# Reading a Binder Interface, Edit by Edit: Peptidase M15C Domain-Containing Protein from Nitrospira

Target sequence: MADRDLNHLHPQVEAAARAAIAECEAAGMPVLVTCTYRSDQEQNELYAQGRTKPGRIVTNARAGESFHQYRLALDLYPLVNGKPDFSGTHPNWHKIAAIFIKHGFEWGYNWKRFREMPHFQMTGGHPLSYYQRGGQL

Starting binder sequence: MTLLEKVMAFVKEFFEKYGYQMSEDLAIVLYEYYMEKLKKNGASEEELKELKKFTKDLYKKLFGKDFKFPQ

Predicted complex (target, then binder):
Amino acid sequence: MADRDLNHLHPQVEAAARAAIAECEAAGMPVLVTCTYRSDQEQNELYAQGRTKPGRIVTNARAGESFHQYRLALDLYPLVNGKPDFSGTHPNWHKIAAIFIKHGFEWGYNWKRFREMPHFQMTGGHPLSYYQRGGQL
Amino acid sequence: MTLLEKVMAFVKEFFEKYGYQMSEDLAIVLYEYYMEKLKKNGASEEELKELKKFTKDLYKKLFGKDFKFPQ
Repeated sequence: MADRDLNHLHPQVEAAARAAIAECEAAGMPVLVTCTYRSDQEQNELYAQGRTKPGRIVTNARAGESFHQYRLALDLYPLVNGKPDFSGTHPNWHKIAAIFIKHGFEWGYNWKRFREMPHFQMTGGHPLSYYQRGGQL
Repeated sequence: MTLLEKVMAFVKEFFEKYGYQMSEDLAIVLYEYYMEKLKKNGASEEELKELKKFTKDLYKKLFGKDFKFPQ
């Protein structure tokens, strides 16, 4: 079962995410958080989709290769009239992203290769390998 | 339309358009979101059971798998 608890984020990421979410809500742009922490097992199961399991490929990251595992990322969807926007086309996506970027997040939609529209992360400018070696934000 | 009927229509739309393309965990999260929405709007136990049955039957029909209900 996906972890959606903001308390399970790194403390700096949690504080920034809560502030960004509150700002989005104050601007009339509520969000649904769908994922925070992801375990090795959960990441490998997600990786298997579209490879050894049916469905569309949704990630290129195996266990140890996602900032979700280091508590540095969350996934969210805009709520528009009480419904999450799965189309990715509602203008609130970019407005919400601008708020999150202001609070120190990187948006997965801006990635060159495998874009993840709902994905936001705070890496402090460090590569994944830094956190794999026990680095701290 | 009742809130239950609107939710069932949205769940159907979601699974038909996006569920095949999304992770099973996301489908569970969206089910939980709508269960909570119904509860907050005073849905009866029978209405909650109806959404659960609808989701189970639809997911099985479309994807050939049992839906993993949250506990």

Every structure and binding effect described here is a computed prediction, and nothing has been measured.

## 1. Positions 10 and 29

Taking the starting design as the baseline, what happens in the mutant p.Phe10Asp + p.Val29Tyr, with one edit on each of the binder's first two helices?

Result: The mutant is disfavored by the calculation, so the baseline stays. In the baseline, Phe10 lies against target Lys83, and Val29 sits against target Arg4 and Thr34. The mutant has no reliable predicted placement, so its new contacts cannot be read. Tyr may be too bulky for the place Val29 fills, but the two edits are not separated.

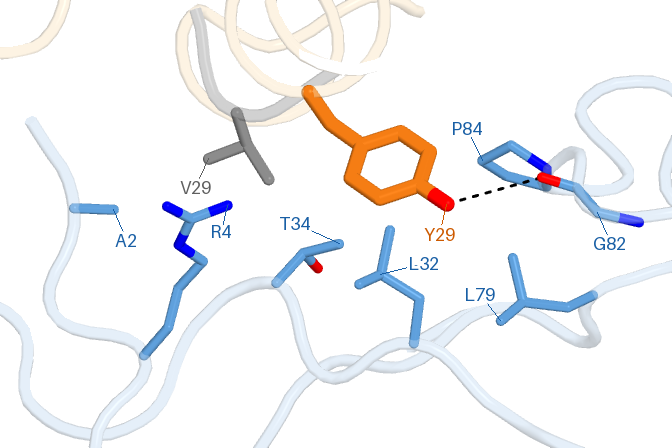
Close-up of p.Val29Tyr, with the old side chain in gray, the new one in orange and target residues, including Arg4 and Thr34, in blue. In every panel, a dashed line is a polar contact in that particular model; the discussion ignores those that don't recur across predictions.

## 2. Positions 30 and 37

Both residues are on the binder's second helix. How does the baseline respond to p.Leu30Arg + p.Lys37Arg?

Result: The calculation disfavors this mutant, and the baseline is kept. Leu30 starts out against target Pro84 and Phe86, while Lys37 makes only slight contact with target Gly82. No dependable pose emerges for the mutant. A likely reason is that Arg30 puts a charge where a hydrophobic side chain met hydrophobic neighbors; Lys37Arg keeps the charge.

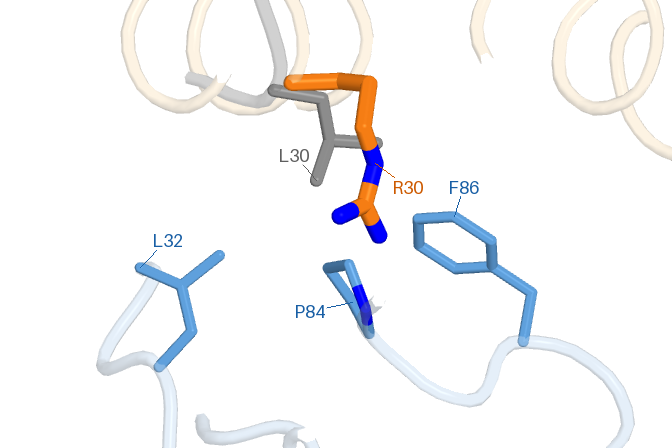
Close-up of p.Leu30Arg, laid onto the earlier design's pose, with target Leu32, Pro84 and Phe86.

## 3. Positions 14 and 29

Can the baseline take a smaller side chain on helix 1 and an acid on helix 2, as p.Phe14Val + p.Val29Asp?

Result: Once more the mutant is disfavored by the calculation, leaving the baseline unchanged. Phe14 had rested on target Phe86, and Val29 on target Arg4 and Thr34. The mutant's pose is too uncertain to show what replaces those contacts. Asp29 probably costs the hydrophobic contact Val29 supplied, though Val14 could also contribute.

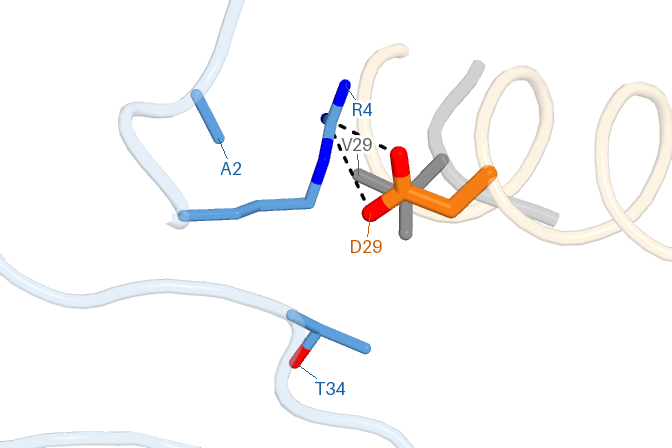
Close-up of p.Val29Asp, with target Ala2, Arg4 and Thr34.

## 4. Positions 29 and 37

Ser is smaller than Val and polar; His is less reliably charged than Lys. What does p.Val29Ser + p.Lys37His do on helix 2?

Result: It is disfavored by the calculation, and the baseline carries on. Before the edits, Val29 touches target Arg4 and Thr34, and Lys37 just reaches target Gly82. Afterward, the modelled arrangement is not trustworthy enough to list contacts. The loss of hydrophobic surface at position 29 is a plausible cause, but the pair does not prove it.

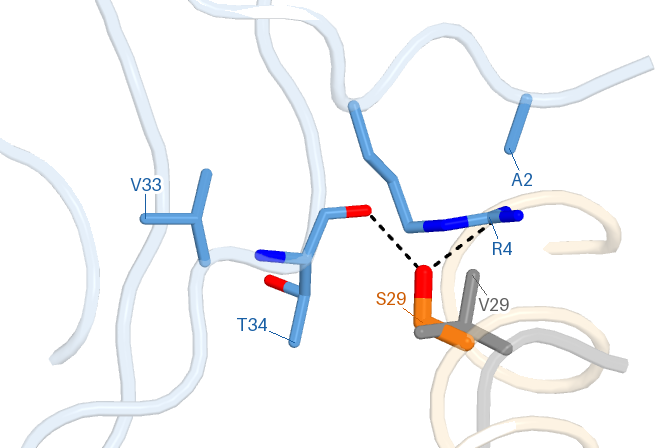
Close-up of p.Val29Ser, with target Ala2, Arg4, Val33 and Thr34.

## 5. Positions 29 and 32

Target Arg4 is positively charged and near both sites. Does the mutant p.Val29Glu + p.Glu32Asp, with two acids on helix 2, suit it?

Result: The calculation disfavors the mutant, so the baseline remains. Glu32 begins in a salt bridge with target Arg4, and Val29 also touches that residue. Asp32 keeps the negative charge on a shorter side chain, but no confident placement shows whether the bridge survives. The extra acid evidently brings no overall predicted gain, perhaps because Val29's hydrophobic contact is lost.

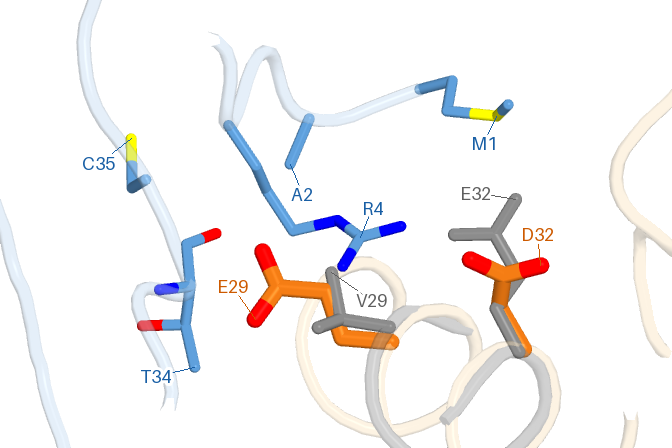
Close-up of p.Val29Glu + p.Glu32Asp, laid onto the earlier design's pose, with target Arg4 and Thr34 among the residues drawn.

## 6. Positions 24 and 30

What if position 30 becomes polar but uncharged, in p.Glu24His + p.Leu30Gln?

Result: This helix 2 mutant is disfavored by the calculation, and the baseline holds. Glu24 had only a marginal contact with target Gln49, whereas Leu30 was set against target Pro84 and Phe86. The mutant's own contacts are unresolved. Gln30 is probably a poorer partner for those hydrophobic residues, although His24 cannot be excluded as a contributor.

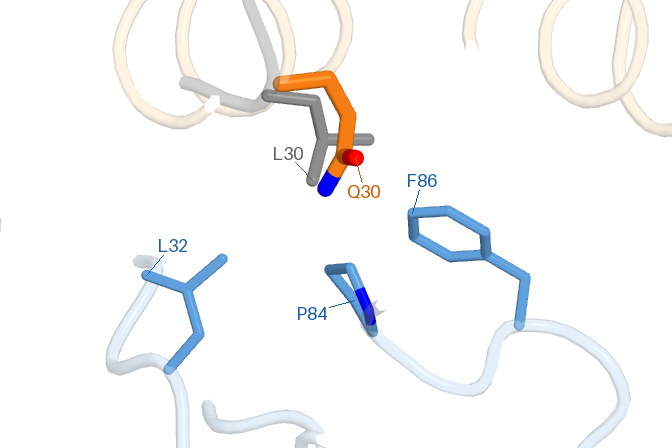
Close-up of p.Leu30Gln, laid onto the earlier design's pose, with target Leu32, Pro84 and Phe86.

## 7. Positions 26 and 70

One edit strips a side chain from helix 2, and the other changes a loop near the binder's end. How does p.Leu26Gly + p.Pro70Ile fare?

Result: Disfavored by the calculation, it does not replace the baseline. Leu26 contacts target Thr34 and Tyr77, and Pro70 contacts target Met1. With Gly26 there is no side chain to cover the first pair, which may explain the outcome. The mutant lacks a dependable pose, so the effect of Ile70 is unclear.

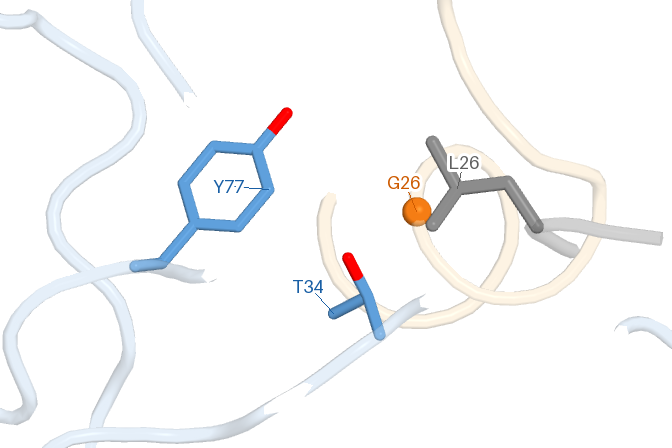
Close-up of p.Leu26Gly, with target Thr34 and Tyr77.

## 8. Positions 20 and 24

Does the baseline depend on the large aromatic at position 20 of helix 1, or on the acid at position 24 of helix 2? The mutant is p.Tyr20Thr + p.Glu24Thr.

Result: It is neither favored nor disfavored by the calculation, and the baseline is retained. Tyr20 had lain against target Gly55. Thr20 instead forms a hydrogen bond between its backbone and that of target Arg56, an interaction that does not need a particular side chain. Position 24 touches target Gln49 lightly both before and after.

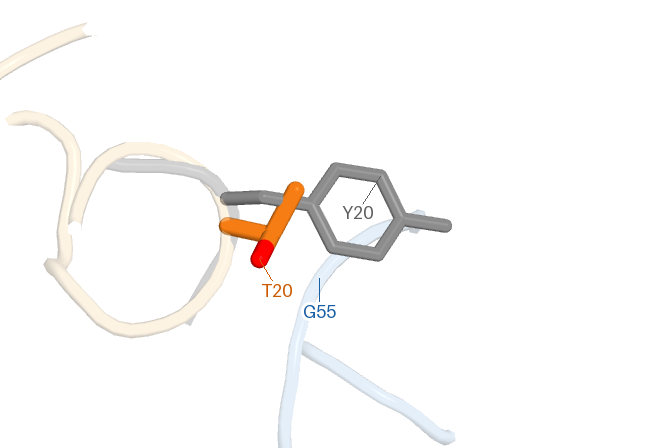
Close-up of p.Tyr20Thr, with target Gly55.

## 9. Positions 23 and 32

Is the salt bridge from Glu32 to target Arg4 essential? The mutant p.Ser23Gly + p.Glu32Val removes it and trims a loop residue.

Result: The calculation again sees about the same binding, and the baseline stays in place. Val32 cannot form the salt bridge and only brushes Arg4. Gly23 keeps a slight contact with target Gln49 but loses the one with Leu46. Elsewhere, binder Tyr20 gains contact with target Pro54, which might offset some of the loss.

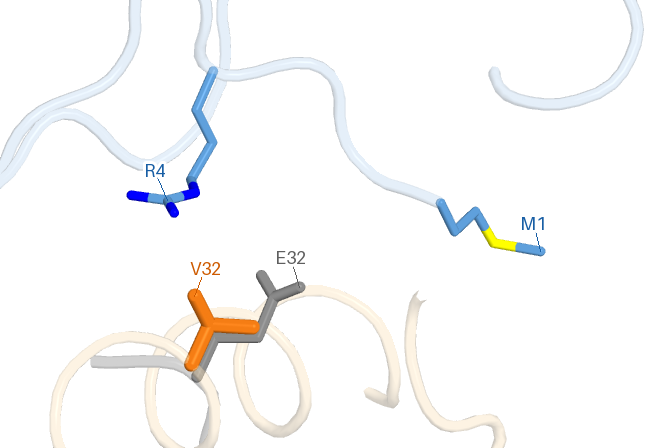
Close-up of p.Glu32Val, with target Met1 and Arg4.

## 10. Positions 14 and 21

Two helix 1 sites change together: how does the baseline compare with p.Phe14Leu + p.Gln21Arg?

Result: The mutant is strongly favored by the calculation and becomes the new baseline. Leu14 keeps contact with target Phe86 and adds Pro84, a sensible match between hydrophobic groups. Arg21 still touches target Arg56, but now places like charges close together. Tyr18 gains target Ser87, while Glu32's salt bridge with Arg4 and Tyr33's hydrogen bond to the Gly82 backbone disappear. The contacts alone do not account for so large a gain, nor divide it between the edits.

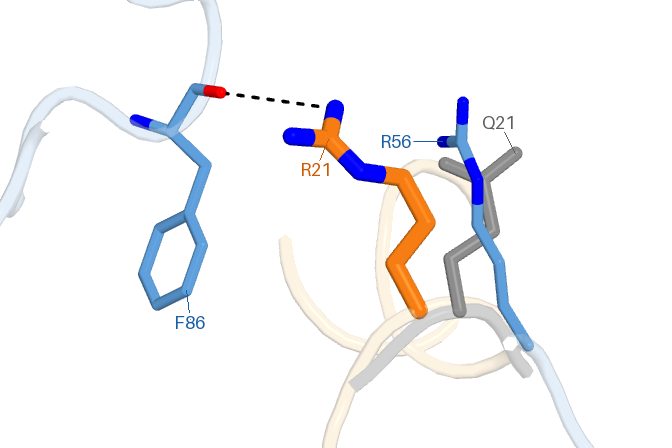
Close-up of p.Gln21Arg, with target Arg56 and Phe86.

## 11. Positions 18 and 23

With Leu14 and Arg21 now in the baseline, what does p.Tyr18Leu + p.Ser23Tyr change?

Result: The mutant is strongly disfavored by the calculation, and the baseline is kept. Tyr18 spans target Phe86 and Ser87; Leu18 retains only Phe86. Tyr23 has no stable contact with the target, whereas Ser23 lightly touched Leu46 and Gln49. Met22 also shifts from Phe86 toward Leu46 and Val58. Losing an aromatic side chain at position 18 may matter, but Tyr23 is a confounder.

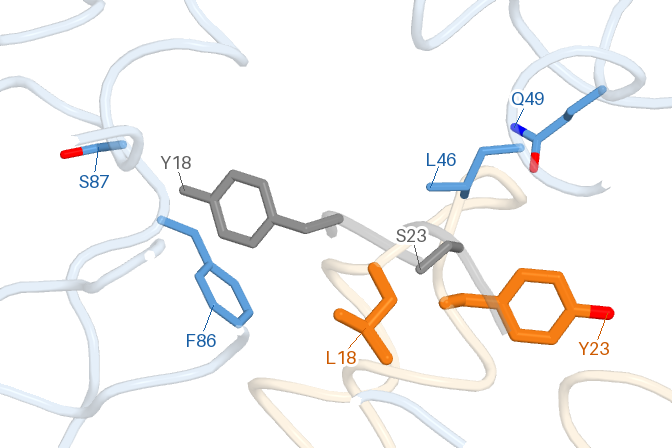
Close-up of p.Tyr18Leu + p.Ser23Tyr, with target Leu46, Gln49, Phe86 and Ser87.

## 12. Positions 18 and 20

Can position 18 keep its ring but lose its hydroxyl while position 20 becomes proline, as p.Tyr18Phe + p.Tyr20Pro?

Result: Disfavored by the calculation, the mutant leaves the baseline standing. Phe18 preserves the contacts with target Phe86 and Ser87. Pro20, however, exchanges Tyr20's contact with target Arg56 for a faint one with Gly55. That smaller contact is a possible cause. Glu32 regains its salt bridge with Arg4, evidently without compensating.

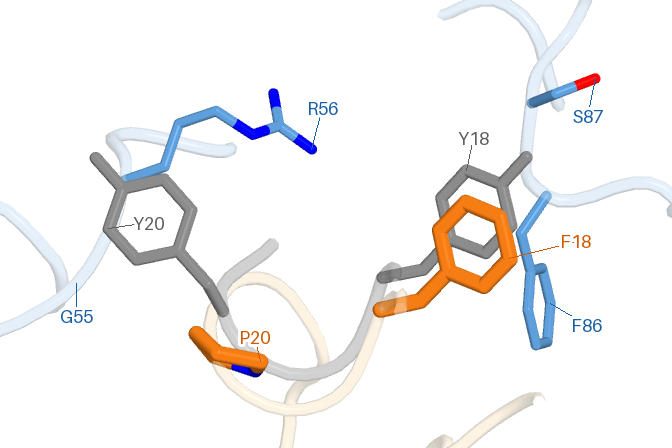
Close-up of p.Tyr20Pro + p.Tyr18Phe, with target Gly55, Arg56, Phe86 and Ser87.

## 13. Positions 13 and 18

Helix 1 faces target Lys83 through Glu13. What follows from p.Glu13Trp + p.Tyr18Gln?

Result: The calculation strongly disfavors this mutant, so the baseline does not change. Glu13 makes a salt bridge with Lys83, and Tyr18 covers Phe86 and Ser87. Trp13 cannot supply the negative charge, which probably hurts, and Gln18 lacks an aromatic ring. With no confident pose, their shares remain unknown.

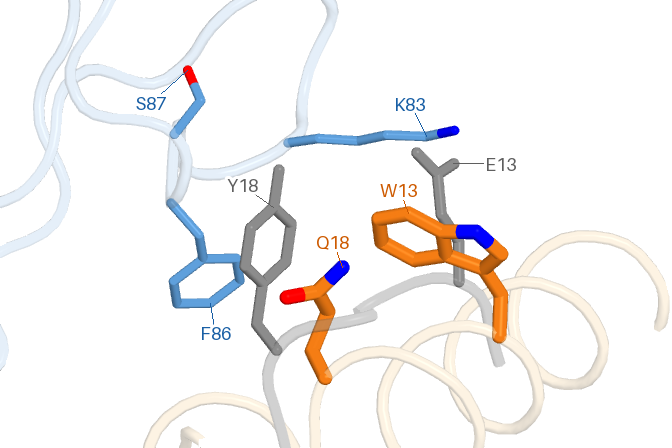
Close-up of p.Tyr18Gln + p.Glu13Trp, with target Lys83, Phe86 and Ser87.

## 14. Positions 18 and 23

How does p.Tyr18Gln behave when paired instead with a loop edit, p.Ser23Leu?

Result: This mutant, too, is strongly disfavored by the calculation, and the baseline persists. Gln18 still meets target Phe86 but loses Ser87, while Leu23 just touches Gln49. Met22 loses Phe86, and Tyr20 loses Arg56. New contacts appear on helix 2, including the Glu32 to Arg4 salt bridge, yet they do not rescue the prediction. Replacing an aromatic side chain with a polar one is a likely contributor.

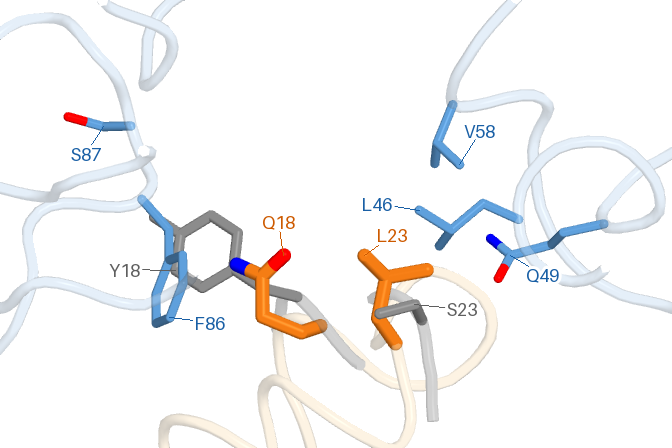
Close-up of p.Tyr18Gln + p.Ser23Leu, with target Leu46, Gln49, Val58, Phe86 and Ser87.

## 15. Positions 10 and 21

Asp10 returns in new company, and position 21 reverts to its original residue. Is p.Phe10Asp + p.Arg21Gln an improvement on the baseline?

Result: Yes, it is strongly favored by the calculation and becomes the baseline. Phe10 had touched target Gly82 and Lys83; Asp10 keeps Lys83. Gln21 still contacts target Arg56 but removes the like charge beside it. Better charge matching at both sites is a reasonable inference, though neither edit is isolated. Glu32 regains its salt bridge with Arg4, and Tyr33 its hydrogen bond to the Gly82 backbone.

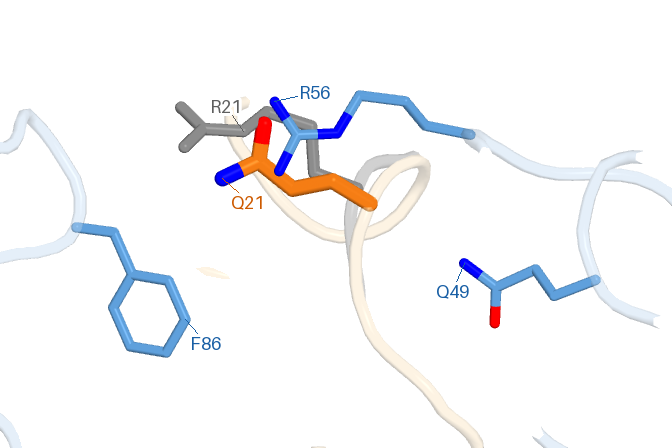
Close-up of p.Arg21Gln, with target Gln49, Arg56 and Phe86.

## 16. Positions 21 and 33

What becomes of the new baseline when both helices lose polar or aromatic groups, in p.Gln21Ile + p.Tyr33Thr?

Result: The mutant is strongly disfavored by the calculation, and the baseline remains. Tyr33 reaches target Leu32, Leu79 and Gly82 and hydrogen-bonds to Gly82's backbone; Thr33 keeps only Leu32. Ile21 trades Arg56 for a weak touch on Val58, and Lys37 loses its hydrogen bond to Gly82's backbone. Thr33's smaller size probably explains part of the loss.

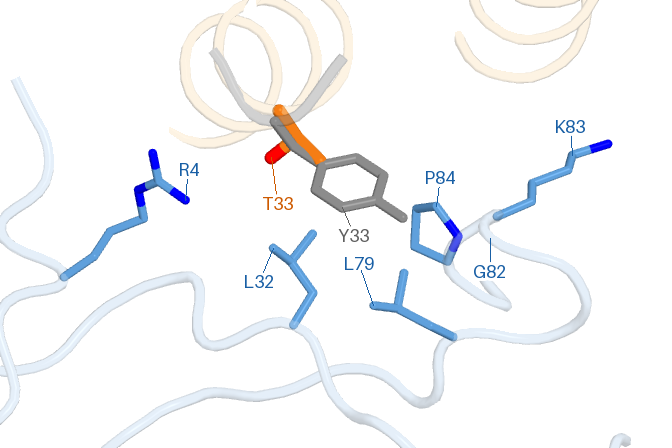
Close-up of p.Tyr33Thr, with target Leu32, Leu79, Gly82 and Pro84 among the residues drawn.

## 17. Positions 14 and 22

Does the baseline prefer Phe again at position 14, combined with a loop change, as p.Leu14Phe + p.Met22His?

Result: The mutant is disfavored by the calculation, so the baseline is carried forward. Leu14 contacts target Lys83, Pro84 and Phe86; Phe14 retains only Phe86. His22 lightly touches Gln49, Tyr77 and Phe86, where Met22 rested firmly on Phe86. A salt bridge from Asp10 to Lys83 appears but does not prevent the decline. His22 may be too polar here, but the edits remain entangled.

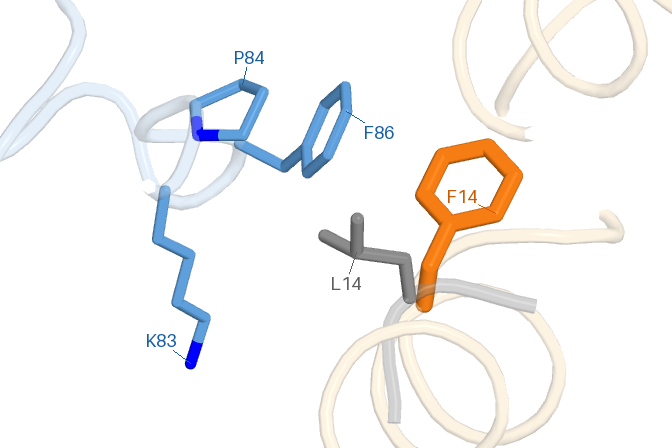
Close-up of p.Leu14Phe, with target Lys83, Pro84 and Phe86.

## The best design

The best design is the mutant adopted in trial 15. It differs from the start by p.Phe10Asp + p.Phe14Leu, since position 21 is Gln again, and it is strongly favored over the start by the calculation.

Final binder sequence: MTLLEKVMADVKELFEKYGYQMSEDLAIVLYEYYMEKLKKNGASEEELKELKKFTKDLYKKLFGKDFKFPQ

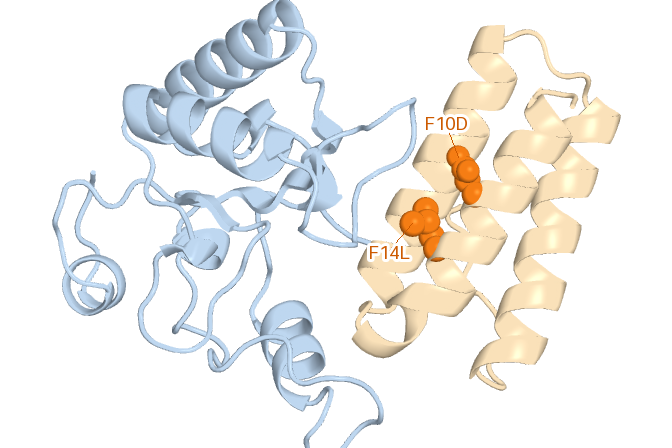
The whole final complex, with the target in pale blue, the binder in pale orange and the side chains that differ from the start as orange spheres.

## What this target wants from a binder

The predictions favor a hydrophobic core with charges matched around it. Leu14, Met22, Leu26 and Leu30 meet a target surface that includes Thr34, Tyr77, Pro84 and Phe86. Polar replacements at position 30 fall in disfavored pairs, as does Gly26. At position 29, Val is the choice to keep: Tyr, Ser, Asp and Glu all appear in disfavored mutants, though never alone.

Tyr18 and Tyr33 call for large aromatic side chains that can also engage in polar contacts. Every mutant changing either is disfavored, but each carries a second edit, so the size of each effect is uncertain.

Near target Lys83, acids at positions 10 and 13 look suitable. Asp10 belongs to one disfavored pair and one strongly favored pair, so its benefit may depend on context. Near target Arg56, neutral Gln21 avoids a like charge, although Arg21 also arrived in a favored pair. The Glu32 to Arg4 salt bridge seems helpful at most, since losing it can be neutral.

The predictions advise against polar or charged groups in the hydrophobic core, and against shrinking Tyr33. Positions 20 and 24 look more tolerant: Thr at both is neutral, but Pro20 and His24 occur in disfavored pairs.